The target is bacterial anthranilate synthase II, with the sequence: MNALLIDAFDSFVYVVKNYVDLLGVDTTIVRVNRLDGVDPLAYDAVILGPGPGRPEDCGYLEVLERVAGRKPVFGICLGMQAIVRYAGADVVRASSRQHGKVSLIRNDGKGCFTGLPDTFEVTRYRSPVADEASSEAASDLEVSARSLLDGYVMGLRNTRVPMEGVQFRPESIGSQYGHQLIGNFFDQYCSR

The starting design is an 87-residue minibinder: SKKRRRKARKKLMKFARKEGLSEEKLAKLQEHLELIANIEELDTEDAIKYMASELAELKYGDEDEDEDEDSEAYKKLVAFAREVVAQ

In silico complex, binder last:
């Protein structure tokens, strides 16, 4: 099994790669501005990594137009925000500005959360967040996790195509069950 | 270089013990710093910065929200850890 991990200019993507490699998945990192000559459909799965800025400004929506419905997609932080924007929902400025903070989340026990406790601790960085109203109104989105501190969306999945994402950083020291969560994506969405 | 990363990891662990992290947090930190230090695709400066950021996150990552106060202490810890490691 191989995966394409797309780097949106955040060196933490190499920590994500290490997590994915430990699952026995052959992982290739390509920076989002170097996708010329790379065919994302040649991979079994695509992971949209973290990064600064907005998902519509970095090229992630163009990637999603090519792969959605054709390959499983997992989005981390900025990558989840791309999934939100792809479904037509909004990404907005958070009123709570936490950097490197551990947050308790509640999840739905499905998708990447399969077999994990109902609540556990995760790290989130200061970032825009999915707008709750537009995310819940979008017929193509299902909210899968929320922060118990402030109610912000911490996970969601697309209801029509194999696409899921989390706002937090499963590869961070402050995130519990990060290896299992990433492994669940492959187990739930990738044929094997 | 691997020697420089190992030196930085040891300095960061010594700092973490001085700051009074629990044995559970110290064990978790040790494991993560070893993982990051062995990622060959990172250049050494980036690896050291990530190790410092992991320490800052573990020390301050579960404190209550007070953006101004927490941000200042967090910034000081990260800056100190990066200076200690950059030597």
């Amino acid at each position: 099994m191989n995966a394409l991990l797309i780097d949106a200019f955040d060196s933490f993507v190499y920590v994500v790669k290490n997590y994915v490699d430990l699952l026995g998945v052959d992982t290739t990192i390509v920076r989002v501005n170097r996708l010329d000559g790379v065919d994302p459909l040649a991979y079994d799965a695509v992971i949209l990594g973290p990064g600064p800025g907005r998902p519509e400004d970095c090229g992630y929506l163009e990637v999603l137009e090519r792969v959605a419905g054709r390959k499983p997609v997992f989005g981390i932080c900025l990558g989840m925000q791309a999934i939100v924007r792809y479904a037509g929902a909004d990404v907005v400025r958070a009123s709570s500005r936490q950097h490197g903070k551990v947050s308790l989340i509640r999840n739905d026990g499905k998708g990447c959360f399969t077999g994990l406790p109902d609540t556990f601790e995760v790290t989130r960085y200061r970032s825009p967040v999915a707008d709750e109203a537009s995310s819940e109104a979008a017929s193509d989105l299902e909210v899968s996790a929320r922060s118990l501190l402030d109610g912000y969306v911490m996970g969601l999945r697309n209801t029509r195509v194999p696409m899921e994402g989390v706002q937090f950083r499963p590869e961070s020291i402050g995130s519990q069950y990060g290896h299992q969560l990433i492994g669940n994506f492959f187990d739930q969405y990738c044929s094997r | 270089s691997k020697k420089r990363r190992r030196k930085a990891r040891k300095k960061l662990m010594k700092f973490a013990r001085k700051e009074g992290l629990s044995e559970e947090k110290l064990a978790k930190l040790q494991e993560h710093l070893e993982l990051i230090a062995n990622i060959e695709e990172l250049d050494t400066e980036d690896a050291i910065k990530y190790m410092a950021s992991e320490l800052a996150e573990l020390k301050y990552g579960d404190e209550d929200e007070d953006e101004d106060e927490d941000s200042e202490a967090y910034k000081k810890l990260v800056a100190f850890a990066r200076e200690v490691v950059a030597q």

The site joins a target helix bearing Tyr14, Val15, Asn18 and Tyr19 to loops bearing Phe12, Tyr125 and Ile173. The binder covers it with its second and third helices and the loop between them. All structures and effects on binding described here come from a prediction model, not from experiments. Each design is made from the incumbent, the best so far, and compared with it.

The first design combines H32F and E57I, and scores far above the start. In the second helix, His32 hydrogen-bonded to target Tyr19 and touched Ile173; phenylalanine rests against target Ser172 and Ile173. In the third helix, Glu57 hydrogen-bonded to target Thr123, Tyr125, Ser172 and Gly174; isoleucine instead lies against Gly100, Thr123 and Tyr125. The pose shifts, and binder Glu54 takes over the bonds to Tyr125 and Ser172. One carboxylate may be enough for these hydroxyls, though neither mutation can be credited alone. Both are kept.

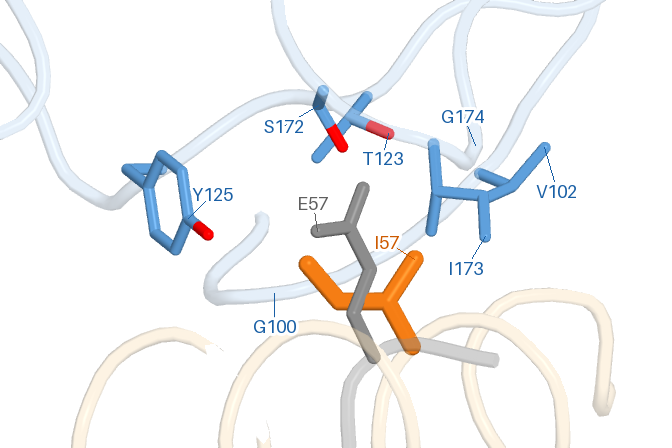
E57I near target Thr123, Tyr125 and Ser172, with the old side chain gray, the new one orange and target residues blue. Here and below, any dashes link polar atoms that lie close in one sampled model; the description keeps to bonds found in a majority of the models.

Next, I57K with E69M gives a large predicted loss. Lysine puts a charge where Ile57 packed against the target, while methionine removes the loop carboxylate that paired with target Arg97 and Arg126. Either could be costly, but the binder cannot be placed reliably, so its new contacts are unknown. The incumbent stands.

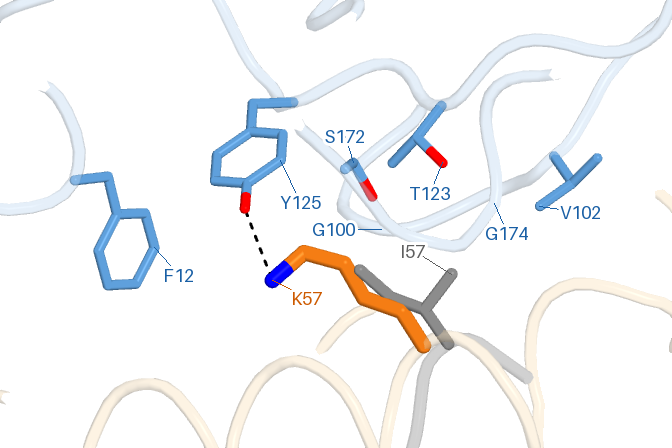
I57K beside target Gly100, Thr123 and Tyr125.

The design carrying K28M and Y50N is predicted to bind better. In the second helix, Lys28 bonded to the backbone of target Ile173; methionine lies along Gly174 and Gln176. In the third, Tyr50 touched target Phe12 and Val15; the smaller asparagine keeps Phe12 and hydrogen-bonds to Tyr125. As the binder shifts, its Glu24 bonds to target Gln176 and its Lys25 pairs with target Glu121. This double mutant becomes the incumbent.

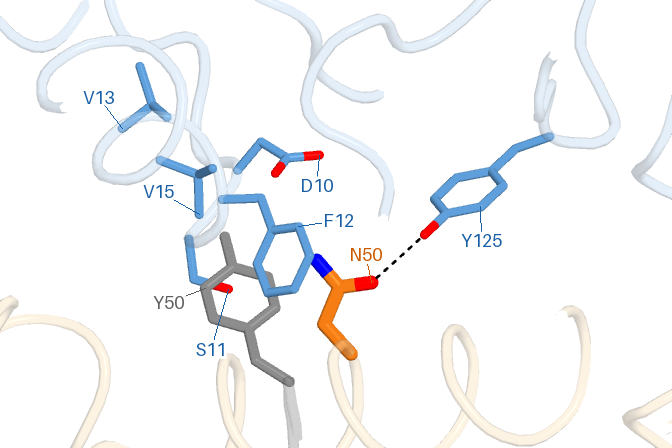
Y50N with target Phe12, Val15 and Tyr125.

E65Q is disfavored by the calculation and set aside. Neither side chain at this binder loop position holds a steady contact, so local chemistry does not explain the result. Farther away, the new links to target Gln176 and Glu121 disappear.

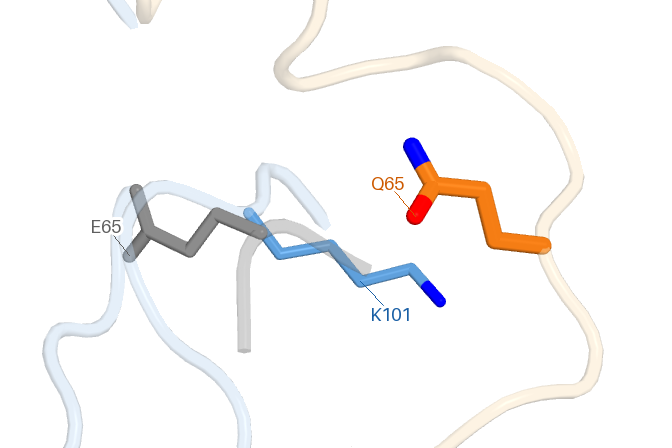
E65Q near target Lys101, with the old binder laid onto the new pose.

Together, I39Y and N50I score far below the incumbent. Ile39, in the binder's connecting loop, nestled against target Tyr14, Val15 and Asn18; tyrosine leaves Val15 and bonds to Asp21. Binder Ile50 reaches target Val15 but cannot hydrogen-bond to Tyr125. The pose moves, perhaps because of either exchange, and both are dropped.

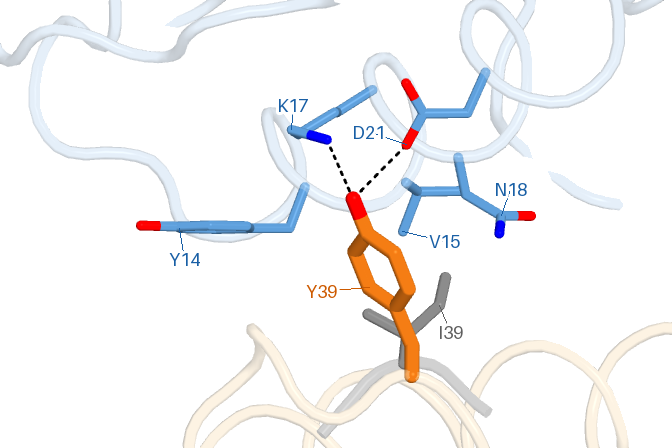
I39Y among target Tyr14, Val15, Asn18 and Asp21.

The A47Y design is expected to be a much weaker binder and is discarded. Ala47, in the third helix, only grazes target Ser11 and Phe12. Tyrosine finds no lasting partner and the binder moves, suggesting that the original arrangement has no room for a large ring here.

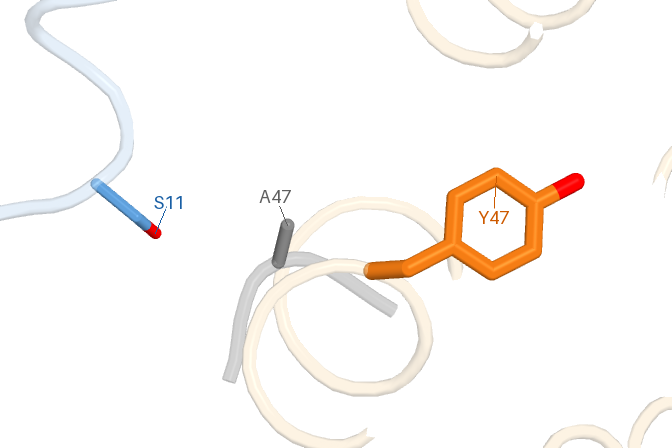
A47Y beside target Ser11.

F32W brings a predicted gain. Tryptophan preserves the packing that phenylalanine now makes against target Phe12 and Ile173, and adds a hydrogen bond to the backbone of target Glu171. Indole offers both an aromatic face and an NH donor, which probably explains its advantage. The mutation is carried forward, and in this new incumbent binder Glu65 forms a salt bridge with target Arg126.

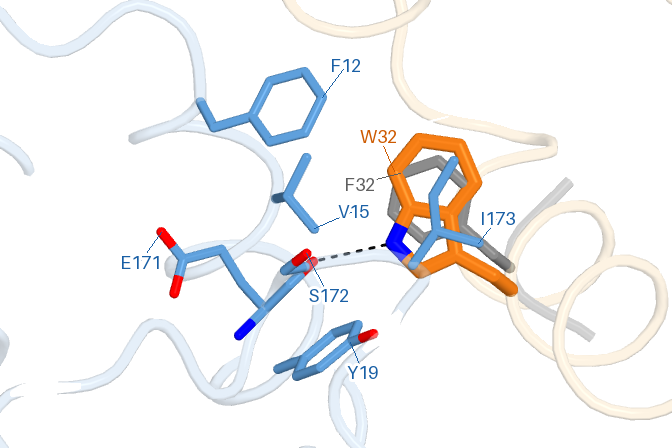
F32W with target Phe12, Glu171 and Ile173.

Pairing I36H with E65Y is strongly disfavored by the calculation. In the second helix, histidine still touches target Val15, as isoleucine did, but is more polar and differently shaped. Binder Tyr65 gives up target Arg126 and merely brushes Lys101. The pose shifts, taking binder Glu24 and Met28 off target Gln176. Neither mutation is kept.

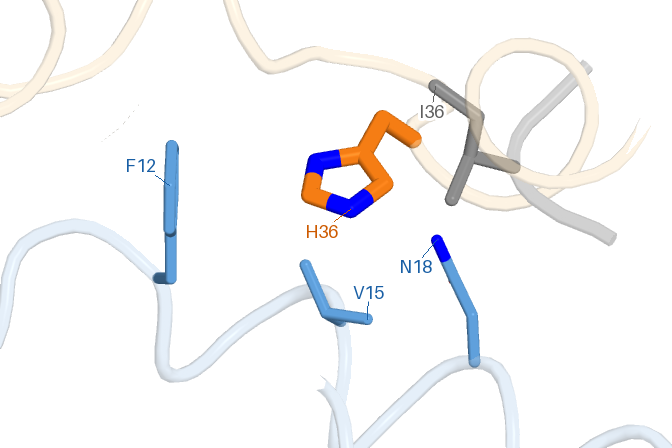
I36H near target Phe12, Val15 and Asn18.

With I36Q and N50V, the design is predicted to bind much worse. Binder position 36 trades packing against target Val15 for a hydrogen bond to Asn18. Position 50 makes the opposite trade, losing its bond to target Tyr125 while contacting Ser11, Phe12 and Val15. The pose changes, and the incumbent's placement of polar and nonpolar groups, apparently the better match, is retained.

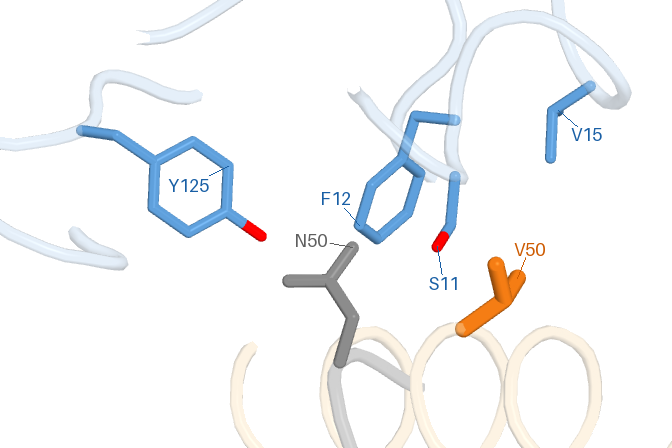
N50V with target Ser11, Phe12, Val15 and Tyr125.

E65T scores about level with the incumbent, which stays. Threonine loses the salt bridge to target Arg126 and only skims Gly100 and Lys101. The bridge therefore seems to contribute little, as is common for charge pairs on flexible loops.

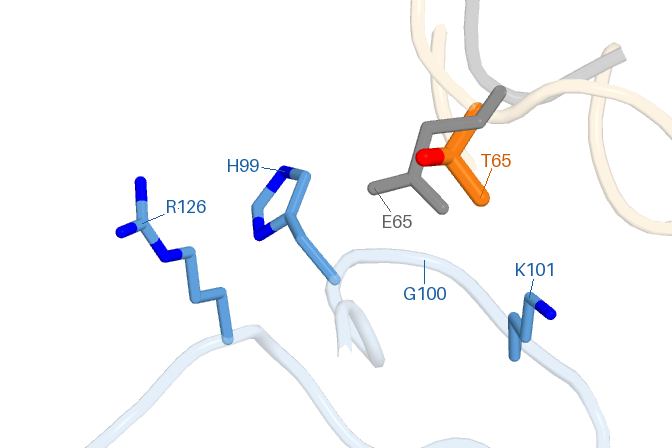
E65T near target Gly100, Lys101 and Arg126.

E31N leaves predicted binding essentially unchanged and is not adopted. Glu31, in the second helix, scarcely reaches target Gln180, and asparagine has no regular partner, consistent with a peripheral position.

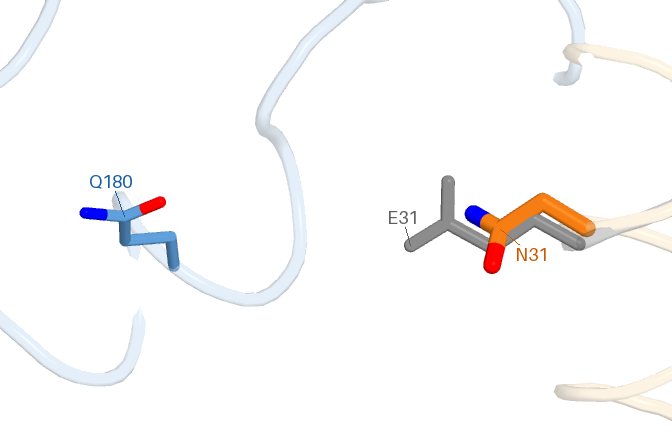
E31N beside target Gln180.

Combining I36V and E65H produces a large predicted loss, so both are rejected. The shorter Val36 contacts target Phe12 instead of Val15, while binder His65 exchanges target Arg126 for a glancing contact with Lys101. The binder shifts. Since E65T shed the same bridge harmlessly, altered packing at 36 is a plausible cause, although histidine may carry its own cost.

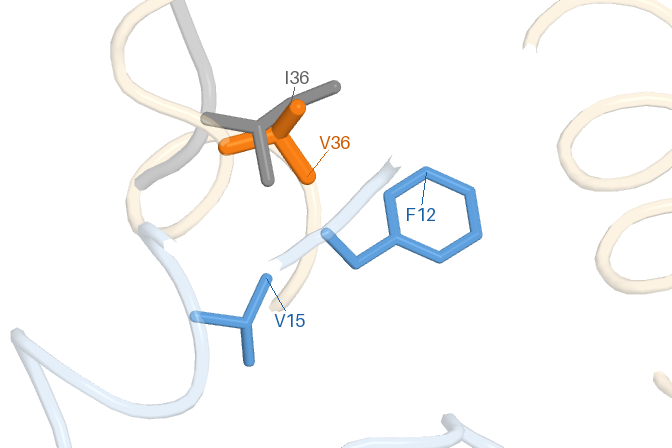
I36V near target Phe12 and Val15, with the old binder laid onto the new pose.

The reversion M28K is expected to give a weaker binder. Lysine gains a salt bridge to target Glu121 and a bond to the Gly174 backbone, but loses methionine's contact with Gln176. The new polar interactions may not repay the cost of stripping water from a charge. Methionine stays.

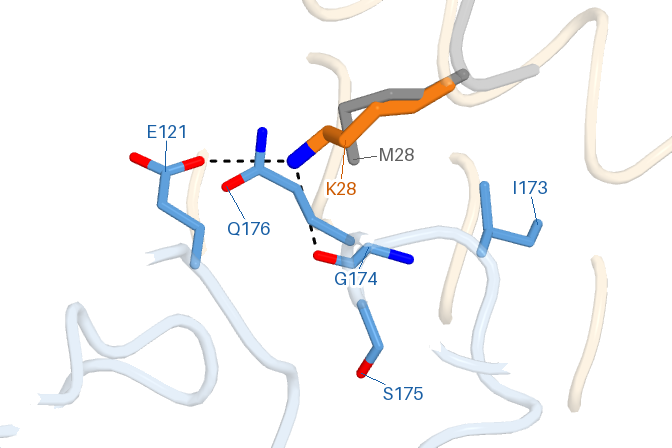
M28K with target Glu121, Gly174 and Gln176.

W32F together with E65V scores far below the incumbent. Phenylalanine touches target Phe12, Val15 and Ile173 but cannot bond to Glu171, and binder Val65 makes no persistent contact. The pose shifts. The result agrees with the earlier preference for tryptophan, though valine may add to the loss. Both are dropped.

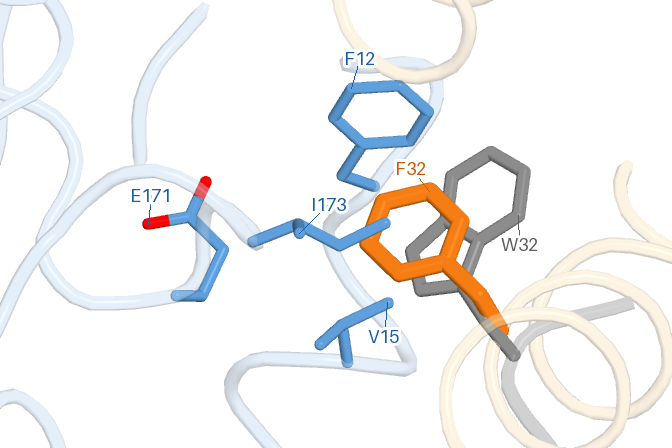
W32F near target Phe12, Glu171 and Ile173, with the old binder laid onto the new pose.

The design with M28R and L42V is predicted to bind far worse and is set aside. Like lysine, arginine engages target Glu121 and the Gly174 backbone while leaving Gln176. Shortening binder loop residue Leu42 removes its contact with target Val15, and binder Asn50 loses its bond to target Tyr125. Either mutation could contribute.

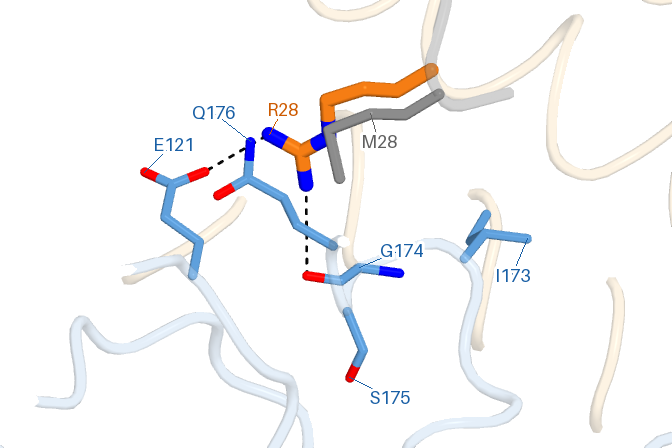
M28R with target Glu121, Gly174 and Gln176.

R9A plus E65Q is heavily disfavored by the calculation, leaving the incumbent in place. Position 9, in the binder's first helix, has no stable target contact before or after. Binder Gln65 loses target Arg126 and just reaches Lys101, and the pose shifts. E65Q was also disfavored alone, but these contacts do not explain so large a loss.

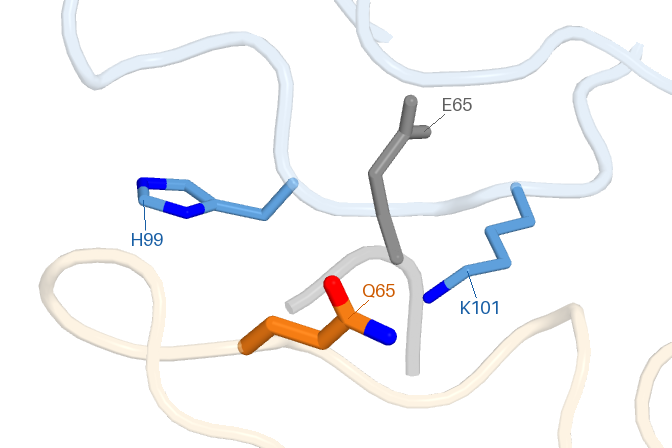
E65Q near target His99 and Lys101, with the old binder laid onto the new pose.

The best design overall carries K28M, H32W, Y50N and E57I, scores far above the start and has a confidently predicted interface: SKKRRRKARKKLMKFARKEGLSEEKLAMLQEWLELIANIEELDTEDAIKNMASELAILKYGDEDEDEDEDSEAYKKLVAFAREVVAQ

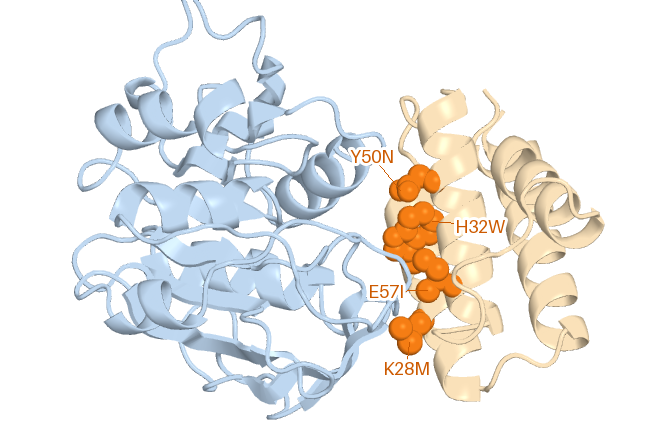
The final complex, with the target pale blue, the binder pale orange and side chains that differ from the start as orange spheres.

The predictions favor a binder that covers target Phe12 and Ile173 with nonpolar side chains, here Leu29, Trp32, Met51, Leu55 and Leu58, while satisfying nearby polar groups. Binder position 32 does best with an aromatic ring that can also donate a hydrogen bond to target Glu171, and position 28 with uncharged methionine. Binder Asn50 and Glu54 both bond to target Tyr125, with nonpolar Ile57 nearby, while binder Ile36, Ile39 and Leu42 supply aliphatic cover for target Val15; none of these was tested alone. The calculations argue against a positive charge at 28 and bulk at 47 and, less certainly, against aliphatic residues at 50 or polar or shorter ones at 36. Position 65 accepts glutamate or threonine, but glutamine is disfavored.